# Nanobody variants against a bacterial ArsR family regulator

The target was a bacterial transcriptional regulator of the ArsR family, possibly a single domain of it. The binder was a 119-residue nanobody (VHH), numbered sequentially along its chain.

Target sequence: MSKEEKIMTLHPQGKAGVNILKRRYDFIKDFFLKIVQEHGTITFEKLGDMAVDQLTESFDGKVLWYIVTVKLDLEVRGIIERIPKTSPHQLRMKN

Starting nanobody: EVQLLESGGGLVQPGGSLRLSCAASGRTFGIKAYAWFRQAPGKERELVSEIYSRGKINYADSVKGRFTISRDNSKNTLYLQMNSLKPEDTAVYYCNAFRIGDDGFTEYWGQGTLVTVSS

The predicted pose of the binder on its target:
């Protein structure tokens, strides 16, 4: 079986992304998008809190690091968007 | 602008105990997680334990049941109680802090403290 498929994540502002295990990326992405879709809009802080609460015991990586890494990737790919001028920072699905 | 200073390392016999400390100073408001990492000679740095500002705790399988992470918020100090030490625990132990921003994250690292478990 393929041992180690990876994905290169995207980072805004022309910065380099990171090469991570695709299974970890997909797990975090699926969680992330499920929560955003269920809420319509949600603050990034609340999403991060939910991820820590729900994933810390089951996910084989540093939860918040992956949440931030995947969030940036999803924004650059145009899958989610930051709602302008919100504080705290709010996210929604990009249409 | 977060400084982390580890202490408490040393030489201990197998089965012994040590307590590591990490004093955090500077701009510590908003840190979301503190952690201990370790790096044995010739090996990659690995996560030992992590404590989130929300209170959740994670341990590497190799130390679960033997090590306990904790924080004293009034002293801005992170602790690692290490019991039932094994030669395999020999490593430089690093304190880590993790802050989230809108555009990414920042990690802060201490200089490390050496733990040697010698039979």
């Amino acid at each position: 079986m393929s041992k180690e498929e990876k994905i290169m994540t995207l980072h805004p502002q022309g910065k380099a992304g990171v090469n991570i295990l695709k299974r970890r990326y997909d797990f975090i992405k699926d969680f992330f998008l499920k929560i955003v879709q269920e809420h319509g809009t949600i603050t990034f802080e609340k999403l991060g809190d939910m991820a820590v609460d729900q994933l810390t015991e089951s996910f084989d990586g540093k939860v918040l690091w992956y949440i931030v890494t995947v969030k940036l990737d999803l924004e650059v790919r145009g899958i989610i968007e930051r709602i302008p001028k919100t504080s705290p920072h709010q996210l929604r699905m990009k249409n | 602008e977060v400084q982390l200073l580890e202490s408490g390392g040393g030489l201990v016999q197998p089965g012994g105990s040590l307590r590591l400390s990490c004093a955090a100073s500077g701009r510590t408001f908003g840190i979301k997680a503190y952690a201990w990492f370790r790096q044995a000679p010739g090996k990659e740095r690995e996560l030992v334990s992590e404590i989130y500002s929300r209170g959740k705790i994670n341990y590497a399988d190799s130390v679960k049941g033997r090590f306990t992470i904790s924080r004293d918020n009034s002293k801005n100090t992170l602790y690692l109680q290490m019991n039932s030490l094994k030669p395999e625990d020999t490593a430089v132990y690093y304190c880590n802090a993790f802050r989230i921003g809108d555009d990414g994250f920042t990690e802060y690292w201490g200089q490390g403290t050496l733990v040697t478990v010698s039979s």

The site was mostly helical. It included an acidic stretch (Glu45, Asp49, Asp53, Glu57), a loop at Asp60 and Gly61 followed by Lys62, a hydrophobic patch (Phe44, Val52, Val63, Leu64, Trp65, Val68), and Lys71, Arg82 and His89.

All structures and outcomes here were computed, and none has been tested experimentally. Each variant was built on and compared with the template, meaning the best design up to that point. Mutations always refer to the nanobody.

## 1. Tyr52 to Ile

Mutating CDR2 Tyr52 to Ile reduced predicted binding. The tyrosine had packed against target Val52 and Leu64 and hydrogen-bonded to the Val63 backbone. Isoleucine, probably too short to span this patch, kept only Val52. Binder Glu50 also lost its salt bridge to target Lys62.

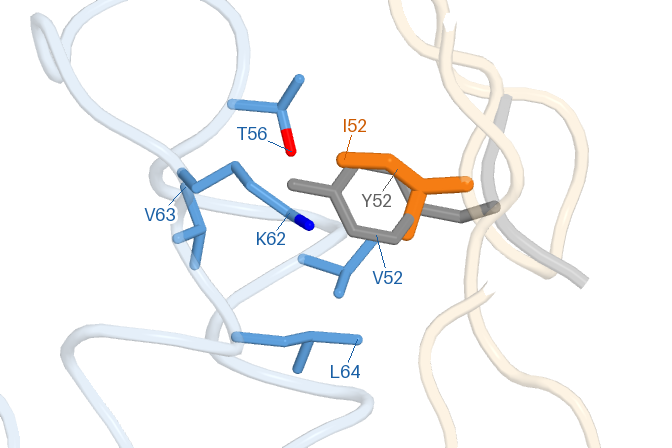
Tyr52 to Ile beside target Val52, Val63 and Leu64, with the old side chain gray, the new one orange and target residues blue. These views use one predicted model apiece and draw its polar contacts as dashes; a bond that most other predictions lack is treated as absent in the text.

## 2. Arg54 to Tyr, Phe105 to Asn

With Arg54 to Tyr in CDR2 and Phe105 to Asn in CDR3, predicted binding was far weaker. No reliable pose emerged. The arginine had formed salt bridges with target Asp49 and Asp53, and the phenylalanine had covered Trp65 and Val68. Either mutation could have been responsible.

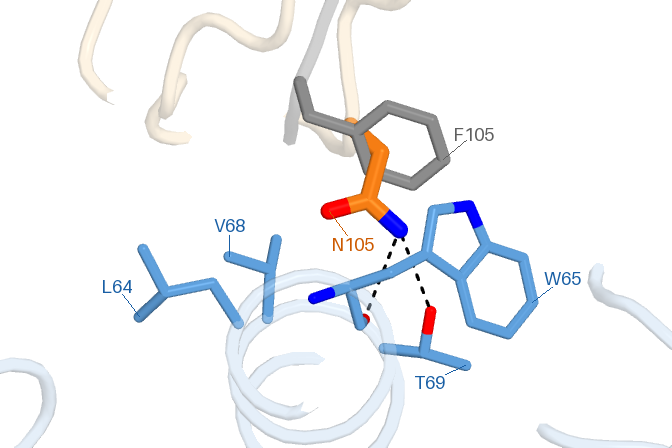
Phe105 to Asn near target Trp65 and Val68.

## 3. Gly104 to Trp

The CDR3 mutation Gly104 to Trp underperformed in silico. Glycine had grazed target Val68 and Leu72, and the much larger tryptophan only brushed Val68, adding bulk without useful packing.

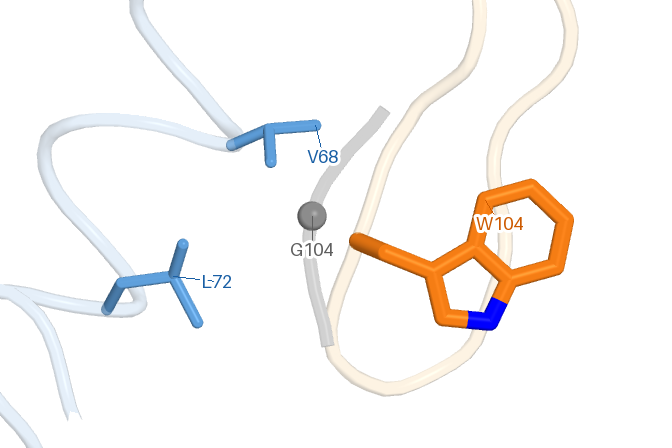
Gly104 to Trp near target Val68 and Leu72.

## 4. Asp103 to Phe

Predicted binding was essentially unchanged by Asp103 to Phe in CDR3. The aspartate had only skimmed target His11, Gln13, Leu72 and Arg82. The ring settled against Gln13, but binder Asp102 lost contact with target His89, perhaps offsetting that gain.

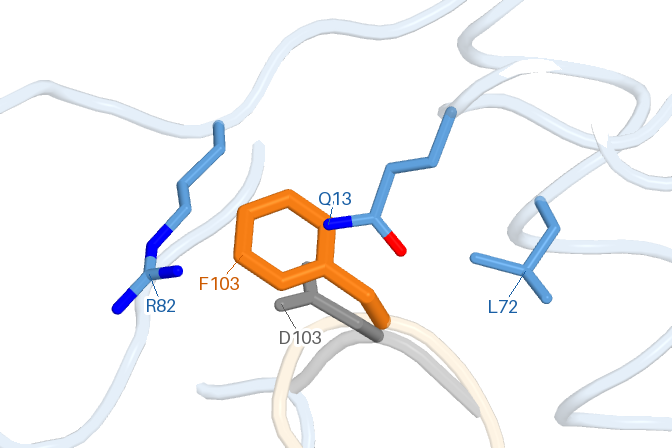
Asp103 to Phe near target Gln13, Leu72 and Arg82.

## 5. Asp103 to Ser

Asp103 to Ser left predicted binding about the same. Serine kept just a faint contact with target Leu72, suggesting that this peripheral position needed neither charge nor size.

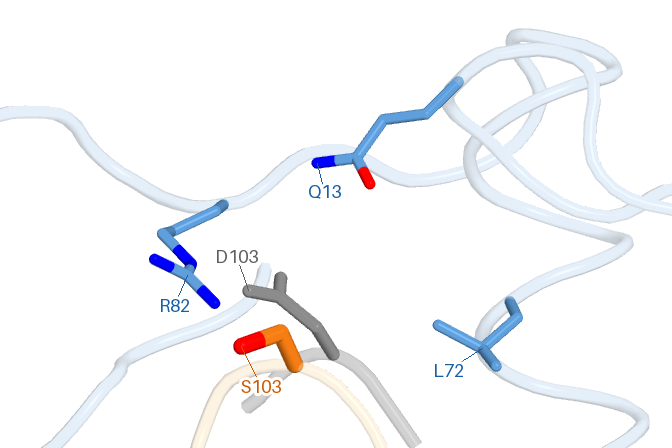
Asp103 to Ser near target Gln13, Leu72 and Arg82.

## 6. Tyr52 to Asp, Ile100 to Val

Tyr52 to Asp, together with Ile100 to Val in CDR3, was predicted to impair binding. Aspartate hardly reached target Val52, while valine kept Leu64 and Val68 but lost Phe44. Both thinned the hydrophobic contact, and new interactions, including binder Lys32 with target Asp49, apparently did not compensate.

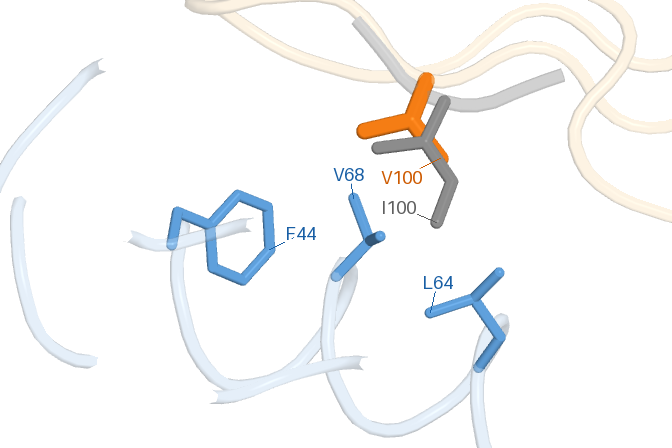
Ile100 to Val near target Phe44, Leu64 and Val68.

## 7. Gly104 to Lys

Gly104 to Lys weakened predicted binding. Lysine merely grazed target Val68, and neighboring contacts shifted: binder Asp103 paired with target Lys71 but neared the like-charged Glu75, and binder Phe98 left target Trp65. The loop may need glycine's small size or flexibility here.

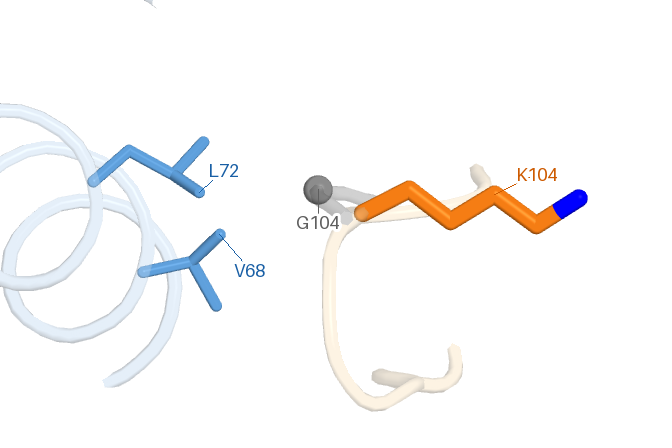
Gly104 to Lys near target Val68 and Leu72.

## 8. Phe98 to Tyr, Asp102 to His

Combining Phe98 to Tyr and Asp102 to His, both in CDR3, sharply reduced predicted binding. The complex could not be modelled with confidence. Phe98 had rested on target Lys62, Leu64 and Trp65, where a hydroxyl might fit poorly, and Asp102 had hydrogen-bonded to target His89 and, through its backbone, Lys71. The two effects could not be separated.

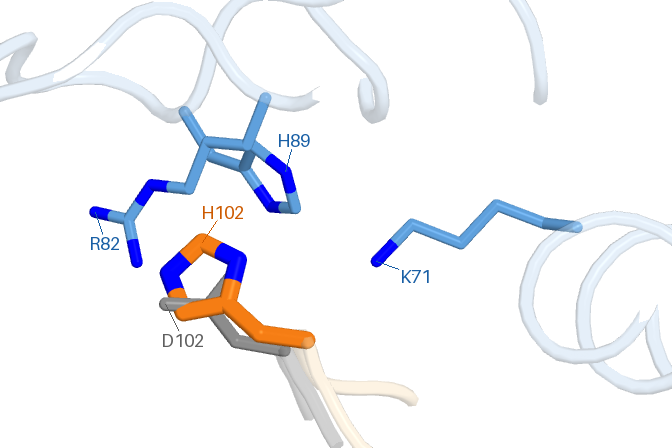
Asp102 to His near target Lys71, Arg82 and His89.

## 9. Lys32 to Tyr, Asp103 to Phe

Lys32 to Tyr in CDR1, paired with Asp103 to Phe, underperformed badly in silico. The pose became uncertain. Since Asp103 to Phe had been neutral alone, the likelier cause was the tyrosine, which removed a salt bridge to target Glu45.

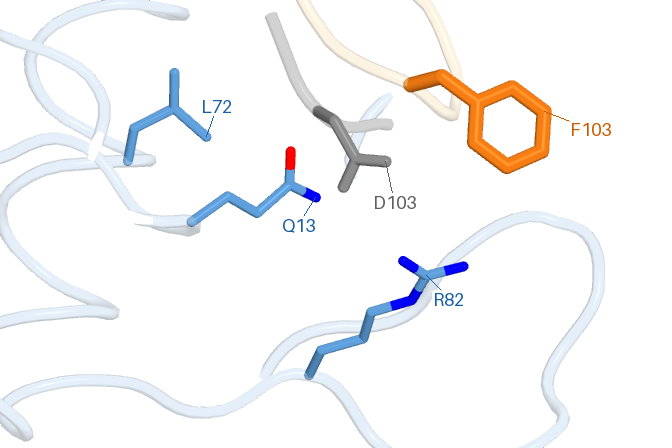
Asp103 to Phe, overlaid on the template's pose, near target Gln13, Leu72 and Arg82.

## 10. Glu50 to Arg

Glu50 to Arg in CDR2 improved predicted binding, and the variant became the template. Arginine exchanged a salt bridge with target Lys62 for a hydrogen bond to the Gly61 backbone. Binder Asn96, Phe98 and Glu107 also let go of Lys62, while Tyr52 gained a bond to target Gly61 and packing on Val63. Gripping the loop backbone seemed worth more than pairing with a flexible lysine.

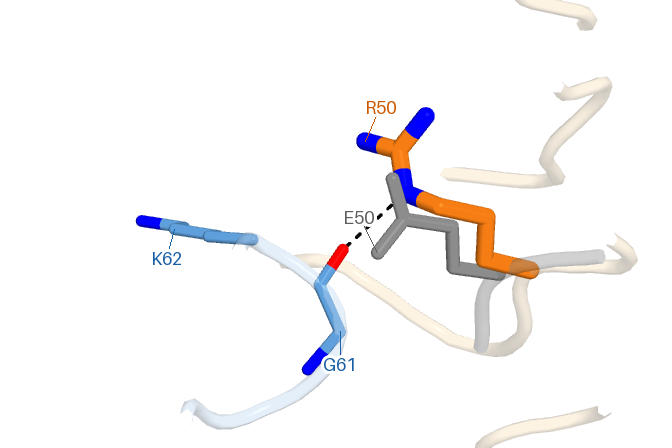
Glu50 to Arg near target Gly61 and Lys62.

## 11. Arg54 to Asn, Asn58 to His

The CDR2 pair Arg54 to Asn and Asn58 to His outperformed the template in silico and replaced it. Asn54 kept a hydrogen bond to target Asp53 in place of two salt bridges. Where Asn58 had touched only target Gly61, histidine also packed on Thr56 and Asp60 and bonded to the Asp60 backbone. Wider coverage of the loop may explain the gain, though neither mutation was tried alone.

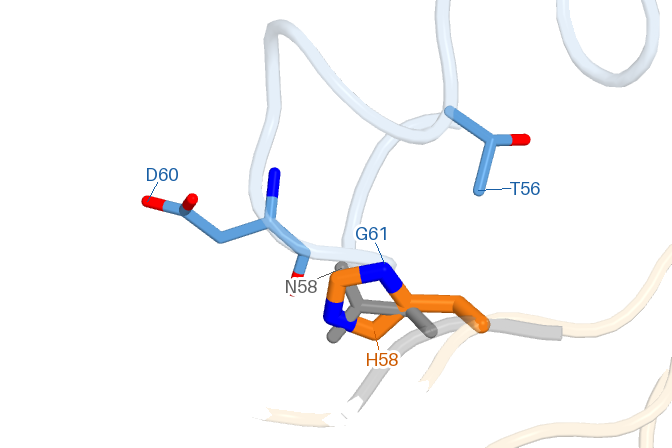
Asn58 to His near target Thr56, Asp60 and Gly61.

## 12. Asp102 to Phe, Gly104 to Val

Predicted binding fell steeply with Asp102 to Phe and Gly104 to Val. Phenylalanine lay against target Arg82 and His89, but the position's backbone hydrogen bonds to Lys71 and Arg82 disappeared, and valine found no stable partner. Binder Leu47, Arg50 and Tyr52 all lost target Gly61, suggesting a disturbance well beyond CDR3.

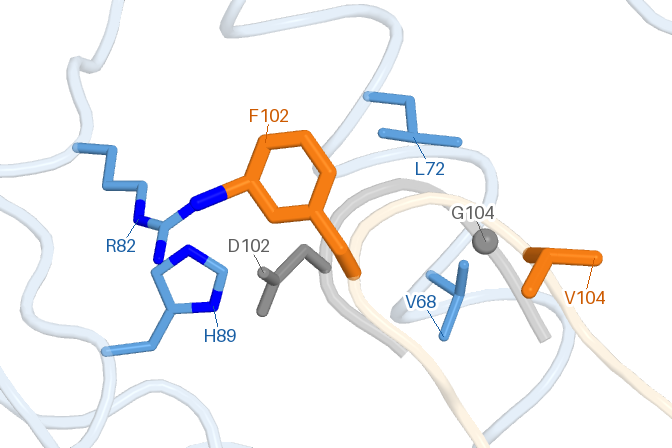
Asp102 to Phe and Gly104 to Val near target Val68, Leu72, Arg82 and His89.

## 13. Lys32 to Arg, Tyr52 to Phe

Lys32 to Arg with Tyr52 to Phe gave stronger predicted binding and was carried forward as the template. Lysine had formed a salt bridge with target Glu45; arginine packed on that residue, bonded to its backbone and paired with Asp49. Phenylalanine gave up the hydrogen bond to target Gly61 but still covered Val52, Thr56, Val63 and Leu64. Arginine's broader bonding was a plausible, though not isolated, source of the gain.

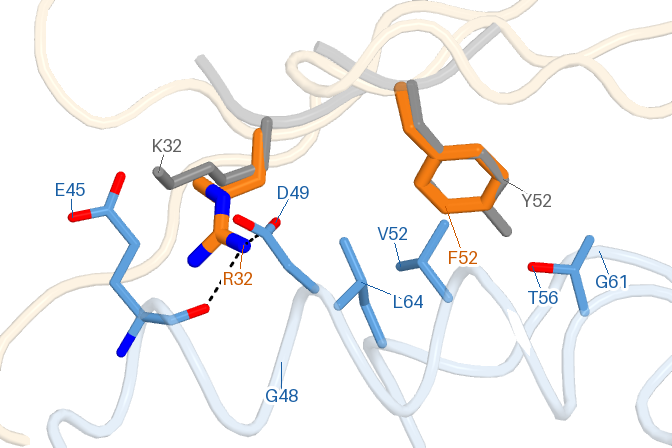
Lys32 to Arg and Tyr52 to Phe near target Glu45, Asp49, Val52 and Leu64.

## 14. Phe52 to Pro, Asp102 to Glu

Phe52 to Pro plus Asp102 to Glu was predicted to impair binding severely. No dependable pose was found. Proline removed the ring from the patch around target Val52 and Leu64 and may have distorted CDR2. Glutamate kept the charge that had paired with target Arg82, making it the less likely cause.

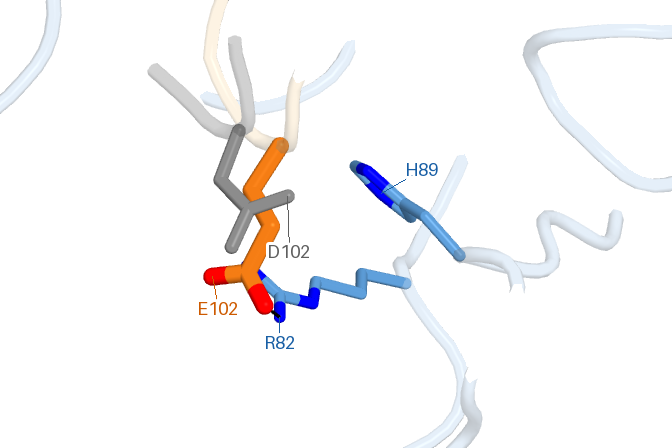
Asp102 to Glu near target Arg82 and His89.

## 15. Asn54 to Asp, Phe105 to Leu

Asn54 to Asp and Phe105 to Leu made predicted binding much weaker. The nanobody shifted, losing its hold on target Gly61. Position 54 left target Asp49 and Asp53, possibly through charge repulsion, and only grazed Lys46. Leucine contacted target Leu64 and Val68, whereas phenylalanine had covered Trp65 and Val68.

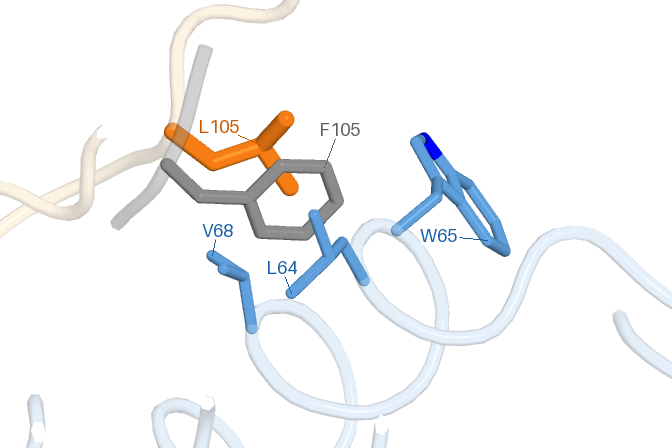
Phe105 to Leu near target Leu64, Trp65 and Val68, with the template overlaid on the variant's pose.

## 16. Ala33 to Ser, Asp102 to Asn

Ala33 to Ser in CDR1, along with Asp102 to Asn, greatly reduced predicted binding. Serine lost alanine's light touch on target Leu64, and asparagine traded the Arg82 salt bridge for hydrogen bonds to His89. The pose moved, and binder Arg32 released target Glu45 and Asp49. The contacts did not reveal why such small changes moved it.

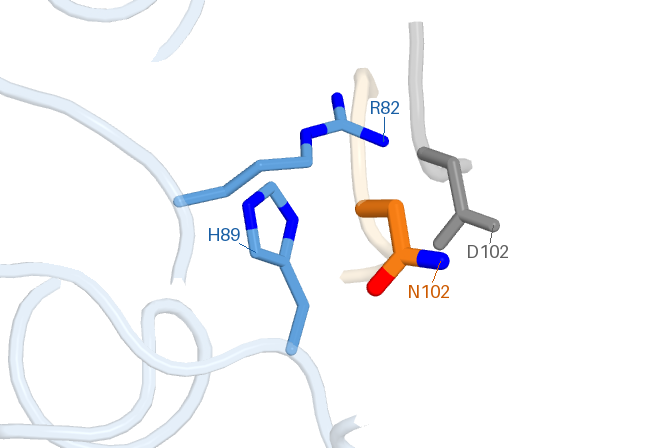
Asp102 to Asn near target Arg82 and His89.

## 17. Phe52 to Leu

Phe52 to Leu alone left predicted binding far weaker. The model could no longer place the nanobody reliably. As with isoleucine earlier, hydrophobicity was not enough, suggesting that target Val52, Thr56, Val63 and Leu64 called for a broad, flat ring.

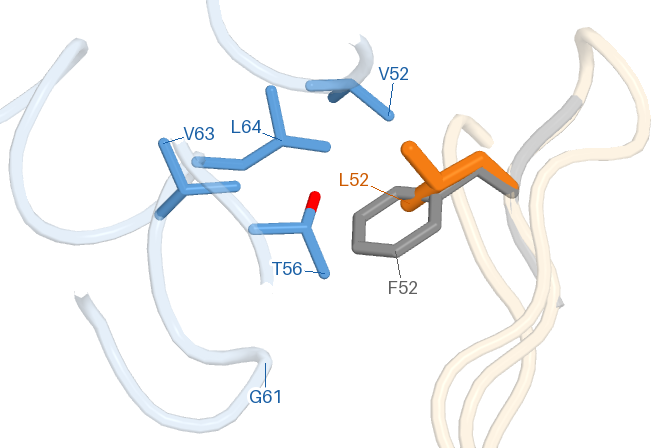
Phe52 to Leu, overlaid on the template's pose, near target Val52, Thr56, Val63 and Leu64.

## 18. Asp102 to His

Asp102 to His made little difference to predicted binding. A hydrogen bond to target Arg82 replaced the salt bridge and the backbone bond to Lys71, and binder Ile100 slipped off target Phe44. This tolerance pointed to Phe98 to Tyr as the problem in variant 8, although the templates differed.

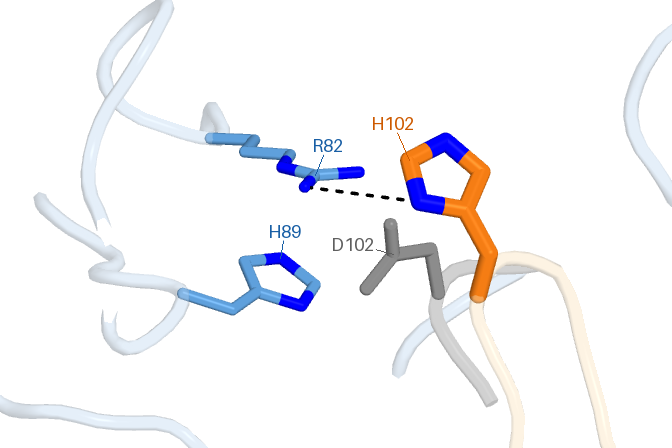
Asp102 to His near target Arg82 and His89.

## 19. Ala33 to Arg, His58 to Asp

The variant with Ala33 to Arg and His58 to Asp strongly underperformed in silico. Its pose was unresolved. Arginine may have crowded target Leu64, which alanine had just touched. Aspartate could have been repelled by target Glu57 and Asp60, both contacted by the histidine.

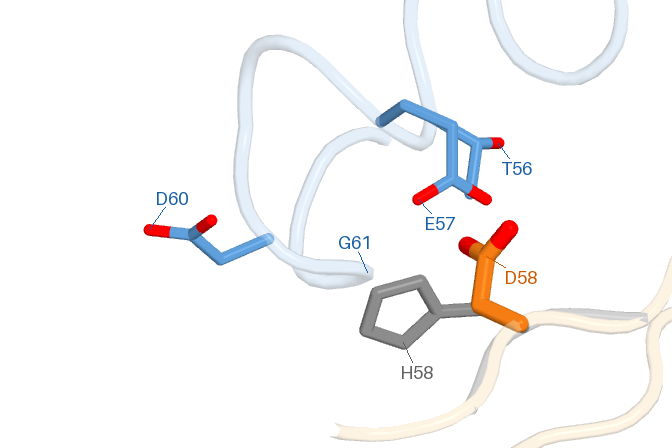
His58 to Asp, overlaid on the template's pose, near target Thr56, Glu57, Asp60 and Gly61.

## The best design

Variant 13 was the best overall, with a confidently modelled interface and much stronger predicted binding than the start. It carried Lys32 to Arg, Glu50 to Arg, Tyr52 to Phe, Arg54 to Asn and Asn58 to His.

Final nanobody: EVQLLESGGGLVQPGGSLRLSCAASGRTFGIRAYAWFRQAPGKERELVSRIFSNGKIHYADSVKGRFTISRDNSKNTLYLQMNSLKPEDTAVYYCNAFRIGDDGFTEYWGQGTLVTVSS

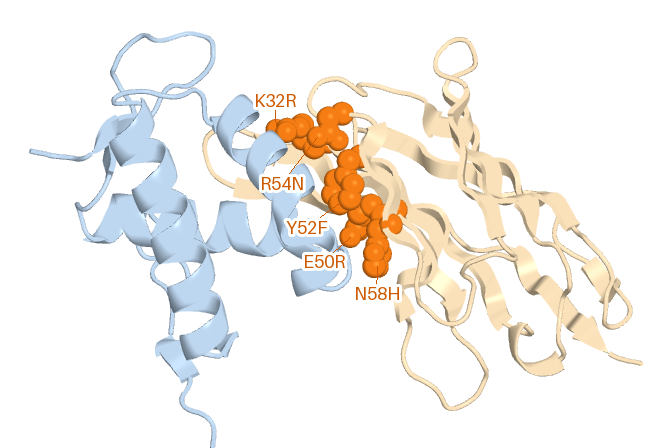
The final complex, with the target pale blue, the nanobody pale orange and the mutated side chains as orange spheres.

## What the target wants from a binder

The predictions favored an aromatic ring at binder position 52, over target Val52, Thr56, Val63 and Leu64. Binder Phe98, Ile100 and Phe105 covered the rest of the hydrophobic patch, although none was mutated alone.

Around this core, they favored hydrogen-bond donors facing the target's acids and loop backbone: binder Arg32 at Glu45 and Asp49, Asn54 at Asp53, Arg50 at Gly61, and His58 at Glu57 and Asp60. Salt bridges to target Lys62 appeared dispensable. Binder position 102 accepted Asp or His, and 103 tolerated both Ser and Phe.

The clearest things to avoid were a nonaromatic residue at 52 and replacing Gly104. On the weaker evidence of paired mutations, the predictions also disfavored Tyr at 32 or 98, Asp at 54 or 58, smaller side chains at 100 or 105, and anything larger than Ala at 33.